User: The target is a CBS domain-containing protein from Methylophaga: MTERIITLSVTEWLQKHPAMLVSVSPDTDILDIVRAMLAHESRDAYVIENGRVRGHLSFNKLVNHLFSHDRPVHSHRQLFARVSAATAEELMDPHFAYCREDEQINQILHRQLQCDVSDLVVLATDNTPIGVIKLTEVVRESLQ

The starting minibinder is: MEKKERLRNFLYFFAYFYRKLSSEKEKERLFIFSAEYVKDNFGITEAEFAIAAFFKIENGNPDDAIELFDKYFEN

Modelled complex:
């Protein structure tokens, strides 16, 4: 079972395990980023502009960013002010993890197991996003 | 100290977003995302307590949830 999973190409994996590529624009605010994540049951989203991935957002990093300041939040109004002041472009990690269609799942696991990354965007040769691989699903399948 | 305040801030985050959602599915997903966030960043004991606070927030009383949190970390 494990060997069967690790020899699949990215293309073959996507056919068996389709996942929504959750995208937002660079000017999307935190409320709408969170809504997009919840609407598609994804802790990850990608900032896309003109058909190109600009960066990656995670629920964990988004929350950690909101509370990275020295000032605690003591009210909903203070949280609203912080949420209203930040955009996807400001919050994103421009150094997002990705893979290509012709890679094998074992290659992806080998290079990503040391990283704190749950998703990889699949890029075509022209760098357009064509899918997402959820590493938790890869691990779950490899244990069956 | 900073960890306690970060968790308190996260309870405000949950309360704020929970009130903004209209879909019961999205509310359930926020609950799950939030519980996993607390477990991953603070630990299982904190996650169990945060879940009790989340239930208070769902019942429409986020200030009581914050008060419950404050009492927990004093005892």
């Amino acid at each position: 079972m494990t060997e069967r999973i690790i020899t699949l190409s990215v293309t073959e994996w996507l056919q068996k395990h389709p996942a929504m590529l959750v995208s937002v624009s660079p000017d999307t605010d935190i409320l709408d980023i969170v809504r997009a994540m919840l609407a598609h049951e994804s802790r990850d989203a990608y900032v896309i502009e003109n058909g190109r991935v600009r960066g990656h957002l995670s629920f964990n990093k988004l929350v950690n960013h909101l509370f990275s300041h020295d000032r605690p939040v003591h009210s909903h109004r203070q949280l609203f002010a912080r949420v209203s002041a930040a955009t996807a472009e400001e919050l994103m990690d421009p150094h997002f993890a990705y893979c290509r269609e012709d890679e094998q799942i074992n290659q992806i696991l080998h290079r990503q197991l040391q990283c704190d990354v749950s998703d990889l965007v699949v890029l075509a040769t022209d760098n357009t996003p064509i899918g997402v691989i959820k590493l938790t699903e890869v691990v779950r399948e490899s244990l069956q | 100290m900073e960890k306690k305040e970060r968790l308190r801030n996260f309870l405000y985050f949950f309360a704020y977003f929970y009130r903004k959602l209209s879909s019961e599915k999205e509310k359930e997903r926020l609950f799950i995302f939030s519980a996993e966030y607390v477990k991953d960043n603070f630990g299982i004991t904190e996650a169990e307590f945060a879940i009790a606070a989340f239930f208070k927030i769902e019942n429409g009383n986020p200030d009581d949830a914050i008060e419950l949190f404050d009492k927990y970390f004093e005892n």

Reply: All structures here are computed, and each effect on binding is a model's judgment of the interface rather than a measurement.

User: In the binder's second helix, Arg29 hydrogen-bonds to the backbone of target Leu38 and Ala39 and forms a salt bridge with target Glu41, while Glu36 grazes target Arg43. Evaluate Arg29→Lys/Glu36→Ile: better binder, worse binder, or equivalent?

Reply: A much worse binder, by prediction, so both are dropped. Lys29 keeps the salt bridge but loses the backbone bonds, and Ile36 only grazes target Arg43. Arginine's branched tip probably serves more partners than lysine's amine can, though either substitution could be responsible.

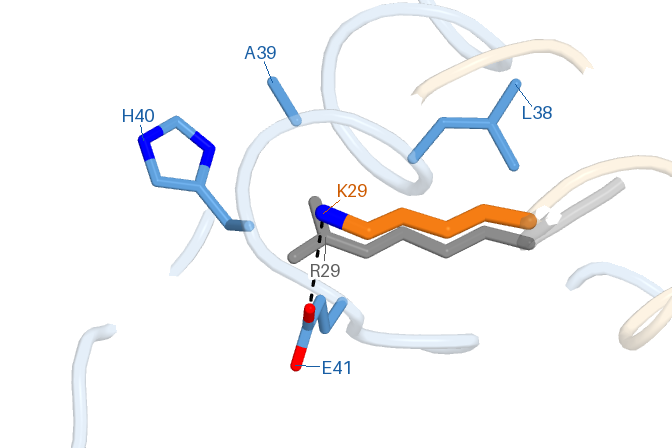
Arg29→Lys beside target Leu38, Ala39, His40 and Glu41, with the old side chain gray, the new one orange and the target's residues blue. Only one of the repeated predictions is pictured each time, with dashes for its possible hydrogen bonds; the text goes by what most predictions agree on, which may be fewer bonds.

User: Binder Lys20, in the first helix, rests against target Leu31 and makes a backbone hydrogen bond with target Arg35. Is the interaction likely to be reinforced by Lys20→Arg?

Reply: No, likely left as is, and Lys20 stays. Arg20 loses the Leu31 contact but keeps the backbone bond, which presumably depends little on the side chain.

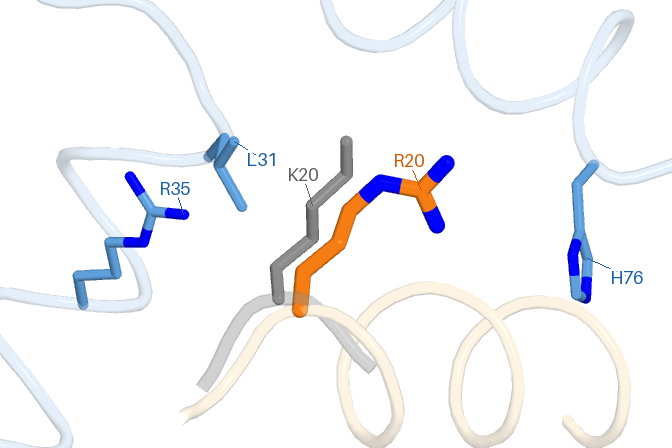
Lys20→Arg with target Leu31, Arg35 and His76.

User: Binder Lys25, in the second helix, has no lasting target contact, and Glu36 just reaches target Arg43. Predict the consequence of Lys25→Arg/Glu36→Asp for target engagement.

Reply: Probably stronger engagement, and both enter the baseline. Arg25 still makes no stable contact, but Asp36 forms a salt bridge with target Arg43. The shorter side chain may position its charge better, although neither substitution is tested alone.

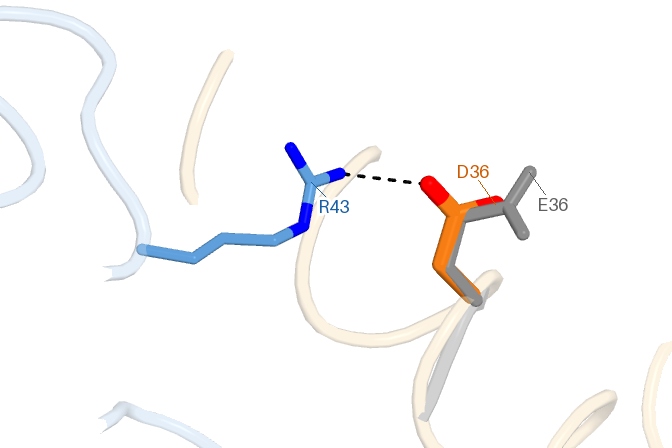
Glu36→Asp with target Arg43.

User: Binder Tyr12, in the first helix, lies against target Val73, His74 and Ser75, bonding to the His74 backbone. Binder Asn41 hydrogen-bonds to target Asn60. Evaluate Tyr12→Val/Asn41→Lys: better, worse, or equivalent?

Reply: Predicted to be much worse, so the baseline stands. Val12 merely brushes target His76 and Leu79, and Lys41 brushes target Asn64. Both hydrogen bonds vanish, and binder Asn9 loses packing against the target's loop. Valine may be too short and lysine a poor substitute for the amide, but their effects cannot be separated.

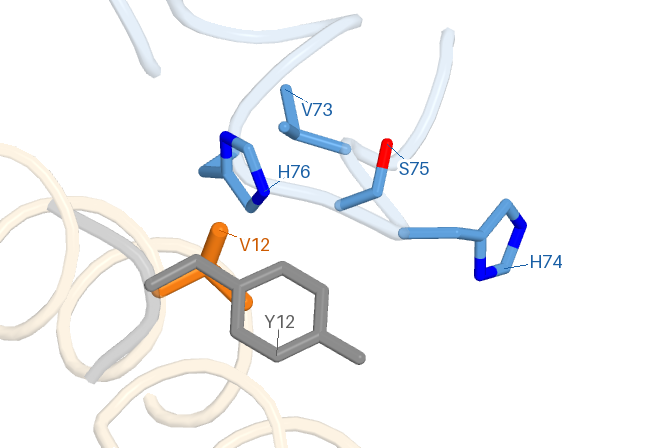
Tyr12→Val with target Val73, His74, Ser75 and His76.

User: Binder Arg8 lightly touches target Val73 and His74, and Glu26, in the second helix, sits against target Leu38 and Ala39. Is the interaction likely to be reinforced by Arg8→Tyr/Glu26→Val?

Reply: No, likely undermined severely, and neither is kept. Tyr8 finds no stable partner, Val26 retains only target Leu38, and binder Phe33 loses target Met37. Removing two charged side chains may suit the interface's edges poorly.

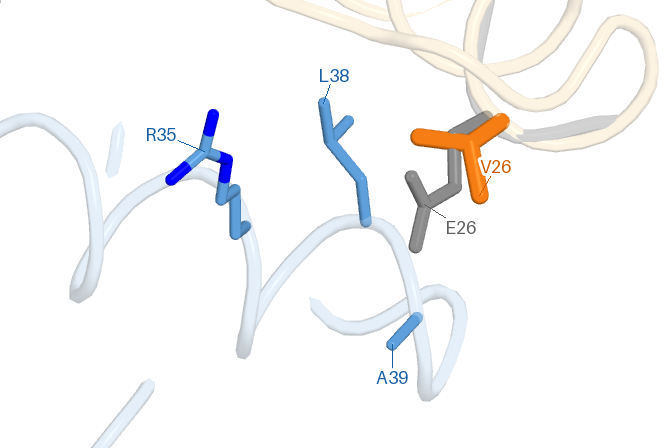
Glu26→Val with target Arg35, Leu38 and Ala39.

User: In the binder's first helix, Phe13 nestles among target Phe59, Val63, Leu66 and Phe67, and Phe17 among target Ile30, Leu31, Val34 and Val83. Binder Asp36 pairs with target Arg43. Predict the consequence of Phe13→Tyr/Phe17→Tyr/Asp36→Trp.

Reply: Probably far weaker engagement, so all are discarded. The binder cannot be placed reliably, leaving no contacts to interpret. Burying two hydroxyls in a nonpolar surface could be costly, as could removing the acid from the salt bridge.

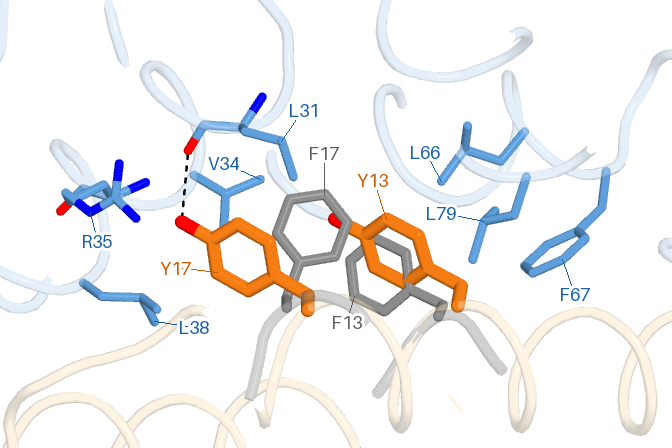
Phe13→Tyr/Phe17→Tyr with target Leu31, Val34, Arg35, Leu38, Leu66, Phe67 and Leu79.

User: Binder Lys20 still contacts target Leu31 and Arg35. Evaluate Lys20→Arg on the current baseline: better, worse, or equivalent?

Reply: Equivalent in the prediction, so lysine remains. This time Arg20 preserves both the Leu31 packing and the backbone bond. Either long, basic side chain seems adequate.

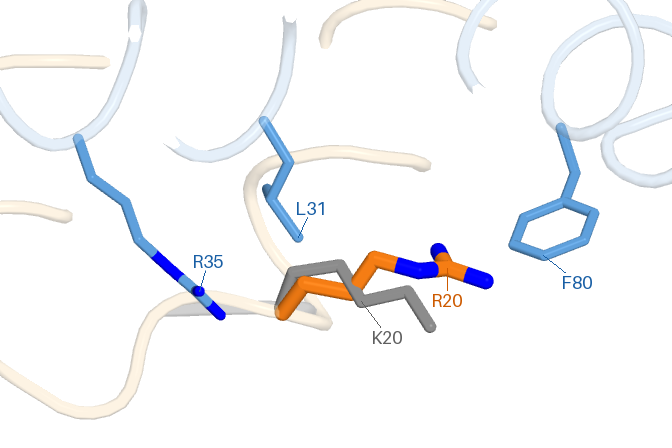
Lys20→Arg with target Leu31, Arg35 and Phe80.

User: Binder Glu26 touches target Leu38 and Ala39. Is the interaction likely to be reinforced by Glu26→Leu alone?

Reply: No, likely undermined badly, and Glu26 stays. Like valine, leucine holds only target Leu38, and binder Asn9 loses target Pro72. These small changes hardly explain the drop, but the position appears to prefer glutamate to a hydrophobic residue.

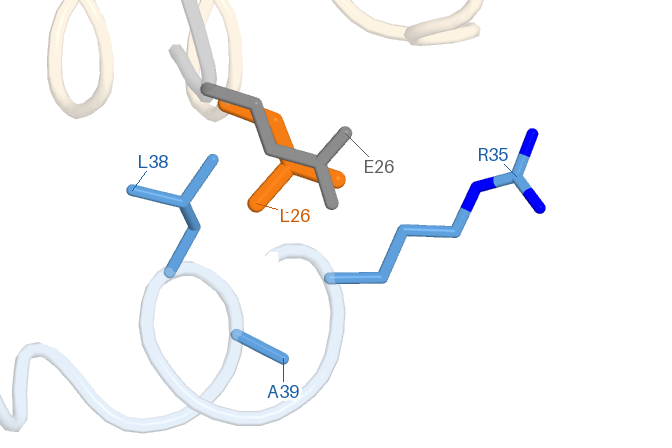
Glu26→Leu with target Arg35, Leu38 and Ala39.

User: Binder Leu30, one turn further along, also leans on target Leu38. Predict the consequence of Leu30→Arg.

Reply: Probably far weaker engagement, so it is rejected. No dependable arrangement of the complex emerges. Arginine plausibly forces a charge into the nonpolar packing around target Leu38.

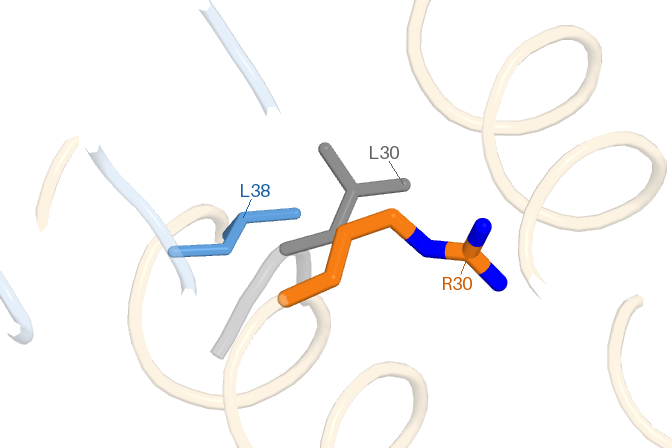
Leu30→Arg with target Leu38.

User: Binder Phe17 contacts target Ile30, Leu31, Val34 and Val83. Evaluate Phe17→Ile: better, worse, or equivalent?

Reply: A better binder, as modelled, and this becomes the baseline. Ile17 touches only target Leu31, but binder Phe13 gains target Ile30, Phe10 gains target Phe59, and Tyr37 gains packing on target Asn64. A smaller hydrophobic residue may let its neighbors settle closer.

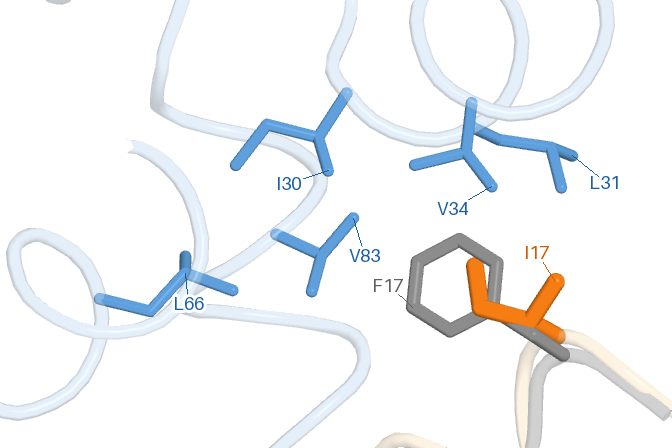
Phe17→Ile with target Ile30, Leu31, Val34, Leu66 and Val83.

User: Binder Asp40, in the second helix, and Pro62 and Leu68, in the fourth, have no persistent target contacts. Is the interaction likely to be reinforced by Asp40→Glu/Pro62→Val/Leu68→Met?

Reply: Yes, likely reinforced, and all three carry forward. Glu40 hydrogen-bonds to target Asn60, probably thanks to its extra reach. Val62 and Met68 make no steady contact but could affect the binder's fold, so the credit remains unassigned.

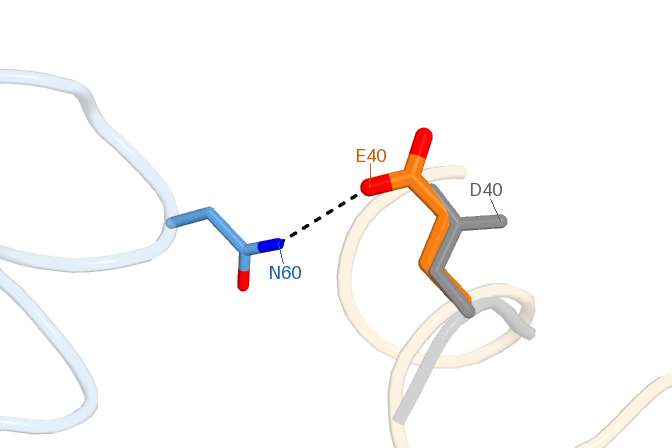
Asp40→Glu with target Asn60.

User: Binder Tyr16, in the first helix, rests on target Phe80 and Val83. Predict the consequence of Tyr16→Trp.

Reply: Probably no change in engagement, and Tyr16 stays. The larger ring adds target Leu31, while binder Phe13 loses target Phe59, so gain and loss may cancel.

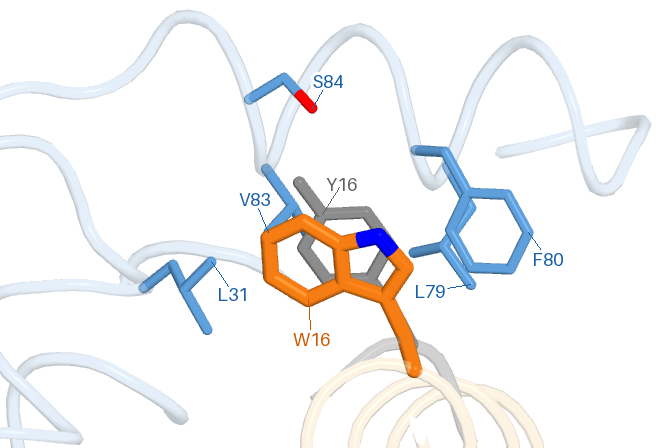
Tyr16→Trp with target Leu31, Leu79, Phe80, Val83 and Ser84.

User: Binder Ile32, in the second helix, skims target Arg43. Evaluate Ile32→Val: better, worse, or equivalent?

Reply: Computed to be equivalent, leaving the baseline unchanged. Val32 skims the same residue, and so marginal a contact probably gains little from one extra carbon.

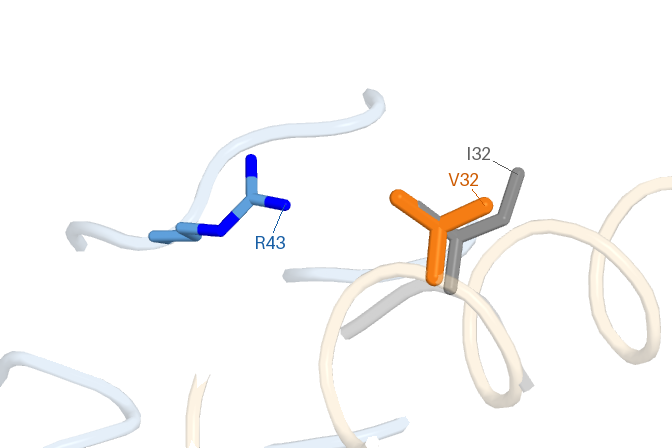
Ile32→Val with target Arg43.

User: Binder Tyr12 now lies against target His76, and Glu40 bonds to target Asn60. Is the interaction likely to be reinforced by Tyr12→Leu/Glu40→Gln?

Reply: No, likely left as is, and neither is adopted. Leu12 contacts target His76 and Leu79, Gln40 only brushes target Asn60, and binder Asn9 lets go of target Val73. New nonpolar packing may offset the lost hydrogen bonds.

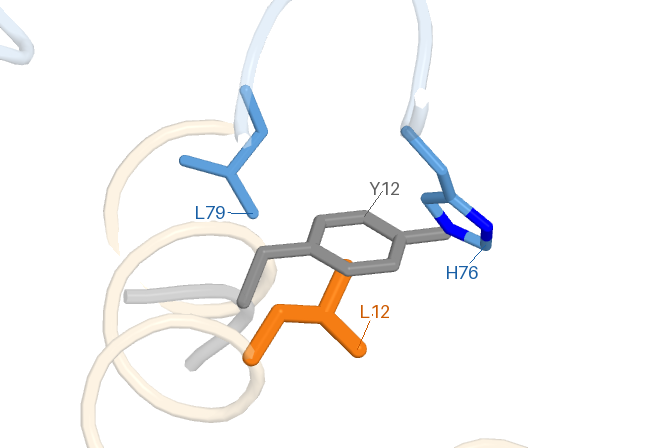
Tyr12→Leu with target His76 and Leu79.

User: Binder Ser34, in the second helix, is just within reach of target Phe59. Predict the consequence of Ser34→Tyr.

Reply: Probably far weaker engagement, so Ser34 stays. Tyr34 makes no stable target contact. Binder Glu40 takes over the salt bridge to target Arg43 from Asp36, while Glu26 loses target Leu38 and Asn9 loses its bond to target Val73. Such scattered changes suggest that the bulky ring displaces the helices.

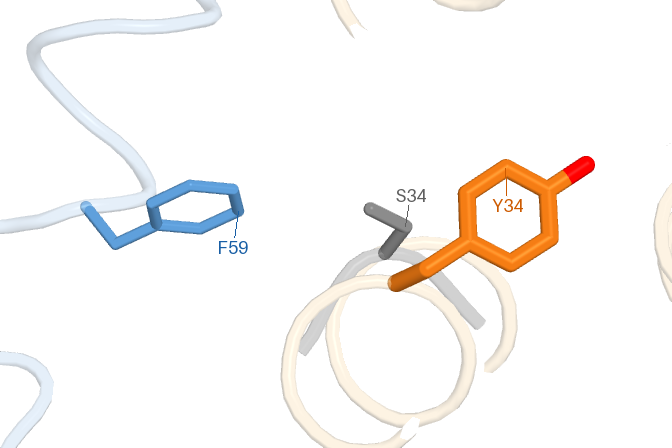
Ser34→Tyr with target Phe59.

User: Along the binder's first helix, Arg6 grazes target Asn64, Tyr12 touches target His76, and Ile17 touches target Leu31. Evaluate Arg6→Leu/Tyr12→Ile/Ile17→Gln: better, worse, or equivalent?

Reply: Much worse, according to the prediction, and none is kept. Leu6 reaches target Phe67, Ile12 meets target His76 and Leu79, and Gln17 contacts target Leu31 and Val34, bonding to the Leu31 backbone. However, binder Phe13 loses target Phe59 and Val63, and Asn9 loses its bond to target Val73. A polar residue in the hydrophobic patch may unseat the helix, though no substitution is isolated.

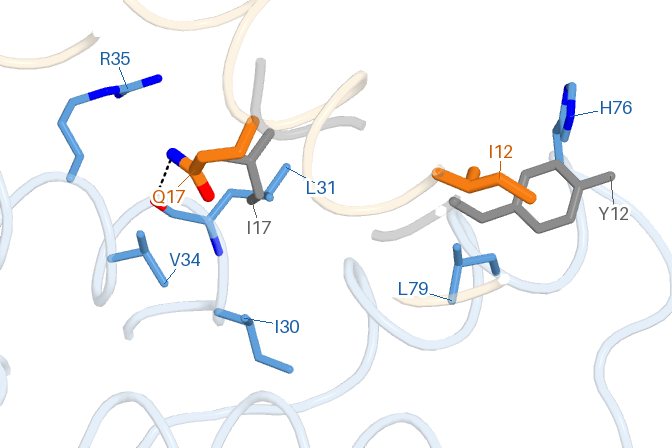
Ile17→Gln/Tyr12→Ile with target Ile30, Leu31, Val34, Arg35, His76 and Leu79.

User: Which design is best overall?

Reply: The baseline carrying Phe17→Ile/Lys25→Arg/Glu36→Asp/Asp40→Glu/Pro62→Val/Leu68→Met has a confidently modelled interface and is predicted to bind far better than the start: MEKKERLRNFLYFFAYIYRKLSSEREKERLFIFSADYVKENFGITEAEFAIAAFFKIENGNVDDAIEMFDKYFEN

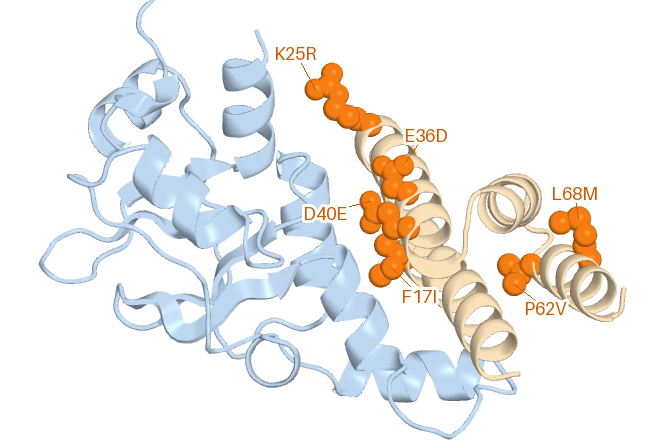
The final complex, with the target pale blue, the binder pale orange and side chains that differ from the start as orange spheres.

User: What does this target want from a binder?

Reply: The predictions favor a hydrophobic center. Binder Phe10 and Phe13 cover target Phe59 and Val63, Tyr16 or tryptophan covers target Phe80 and Val83, and isoleucine suits position 17 better than phenylalanine. Binder Leu21, Leu30 and Phe33 gather around target Leu38.

Around that center, they favor well-placed polar groups. Binder Arg29 engages target Glu41 and the nearby backbone, Asp36 pairs with target Arg43, and Asn9 bonds to the backbone of target Val73. Binder Tyr37, Glu40 and Asn41 hydrogen-bond to target Asn60 or Asn64. Binder positions 20 and 32 tolerate the conservative swaps tried.

The predictions argue most clearly against leucine at binder position 26, arginine at 30 and a bulky ring at 34. With less certainty, since these come in combinations, they also disfavor added polar groups at 13 and 17, valine or isoleucine at 12, and lysine at 29 or 41.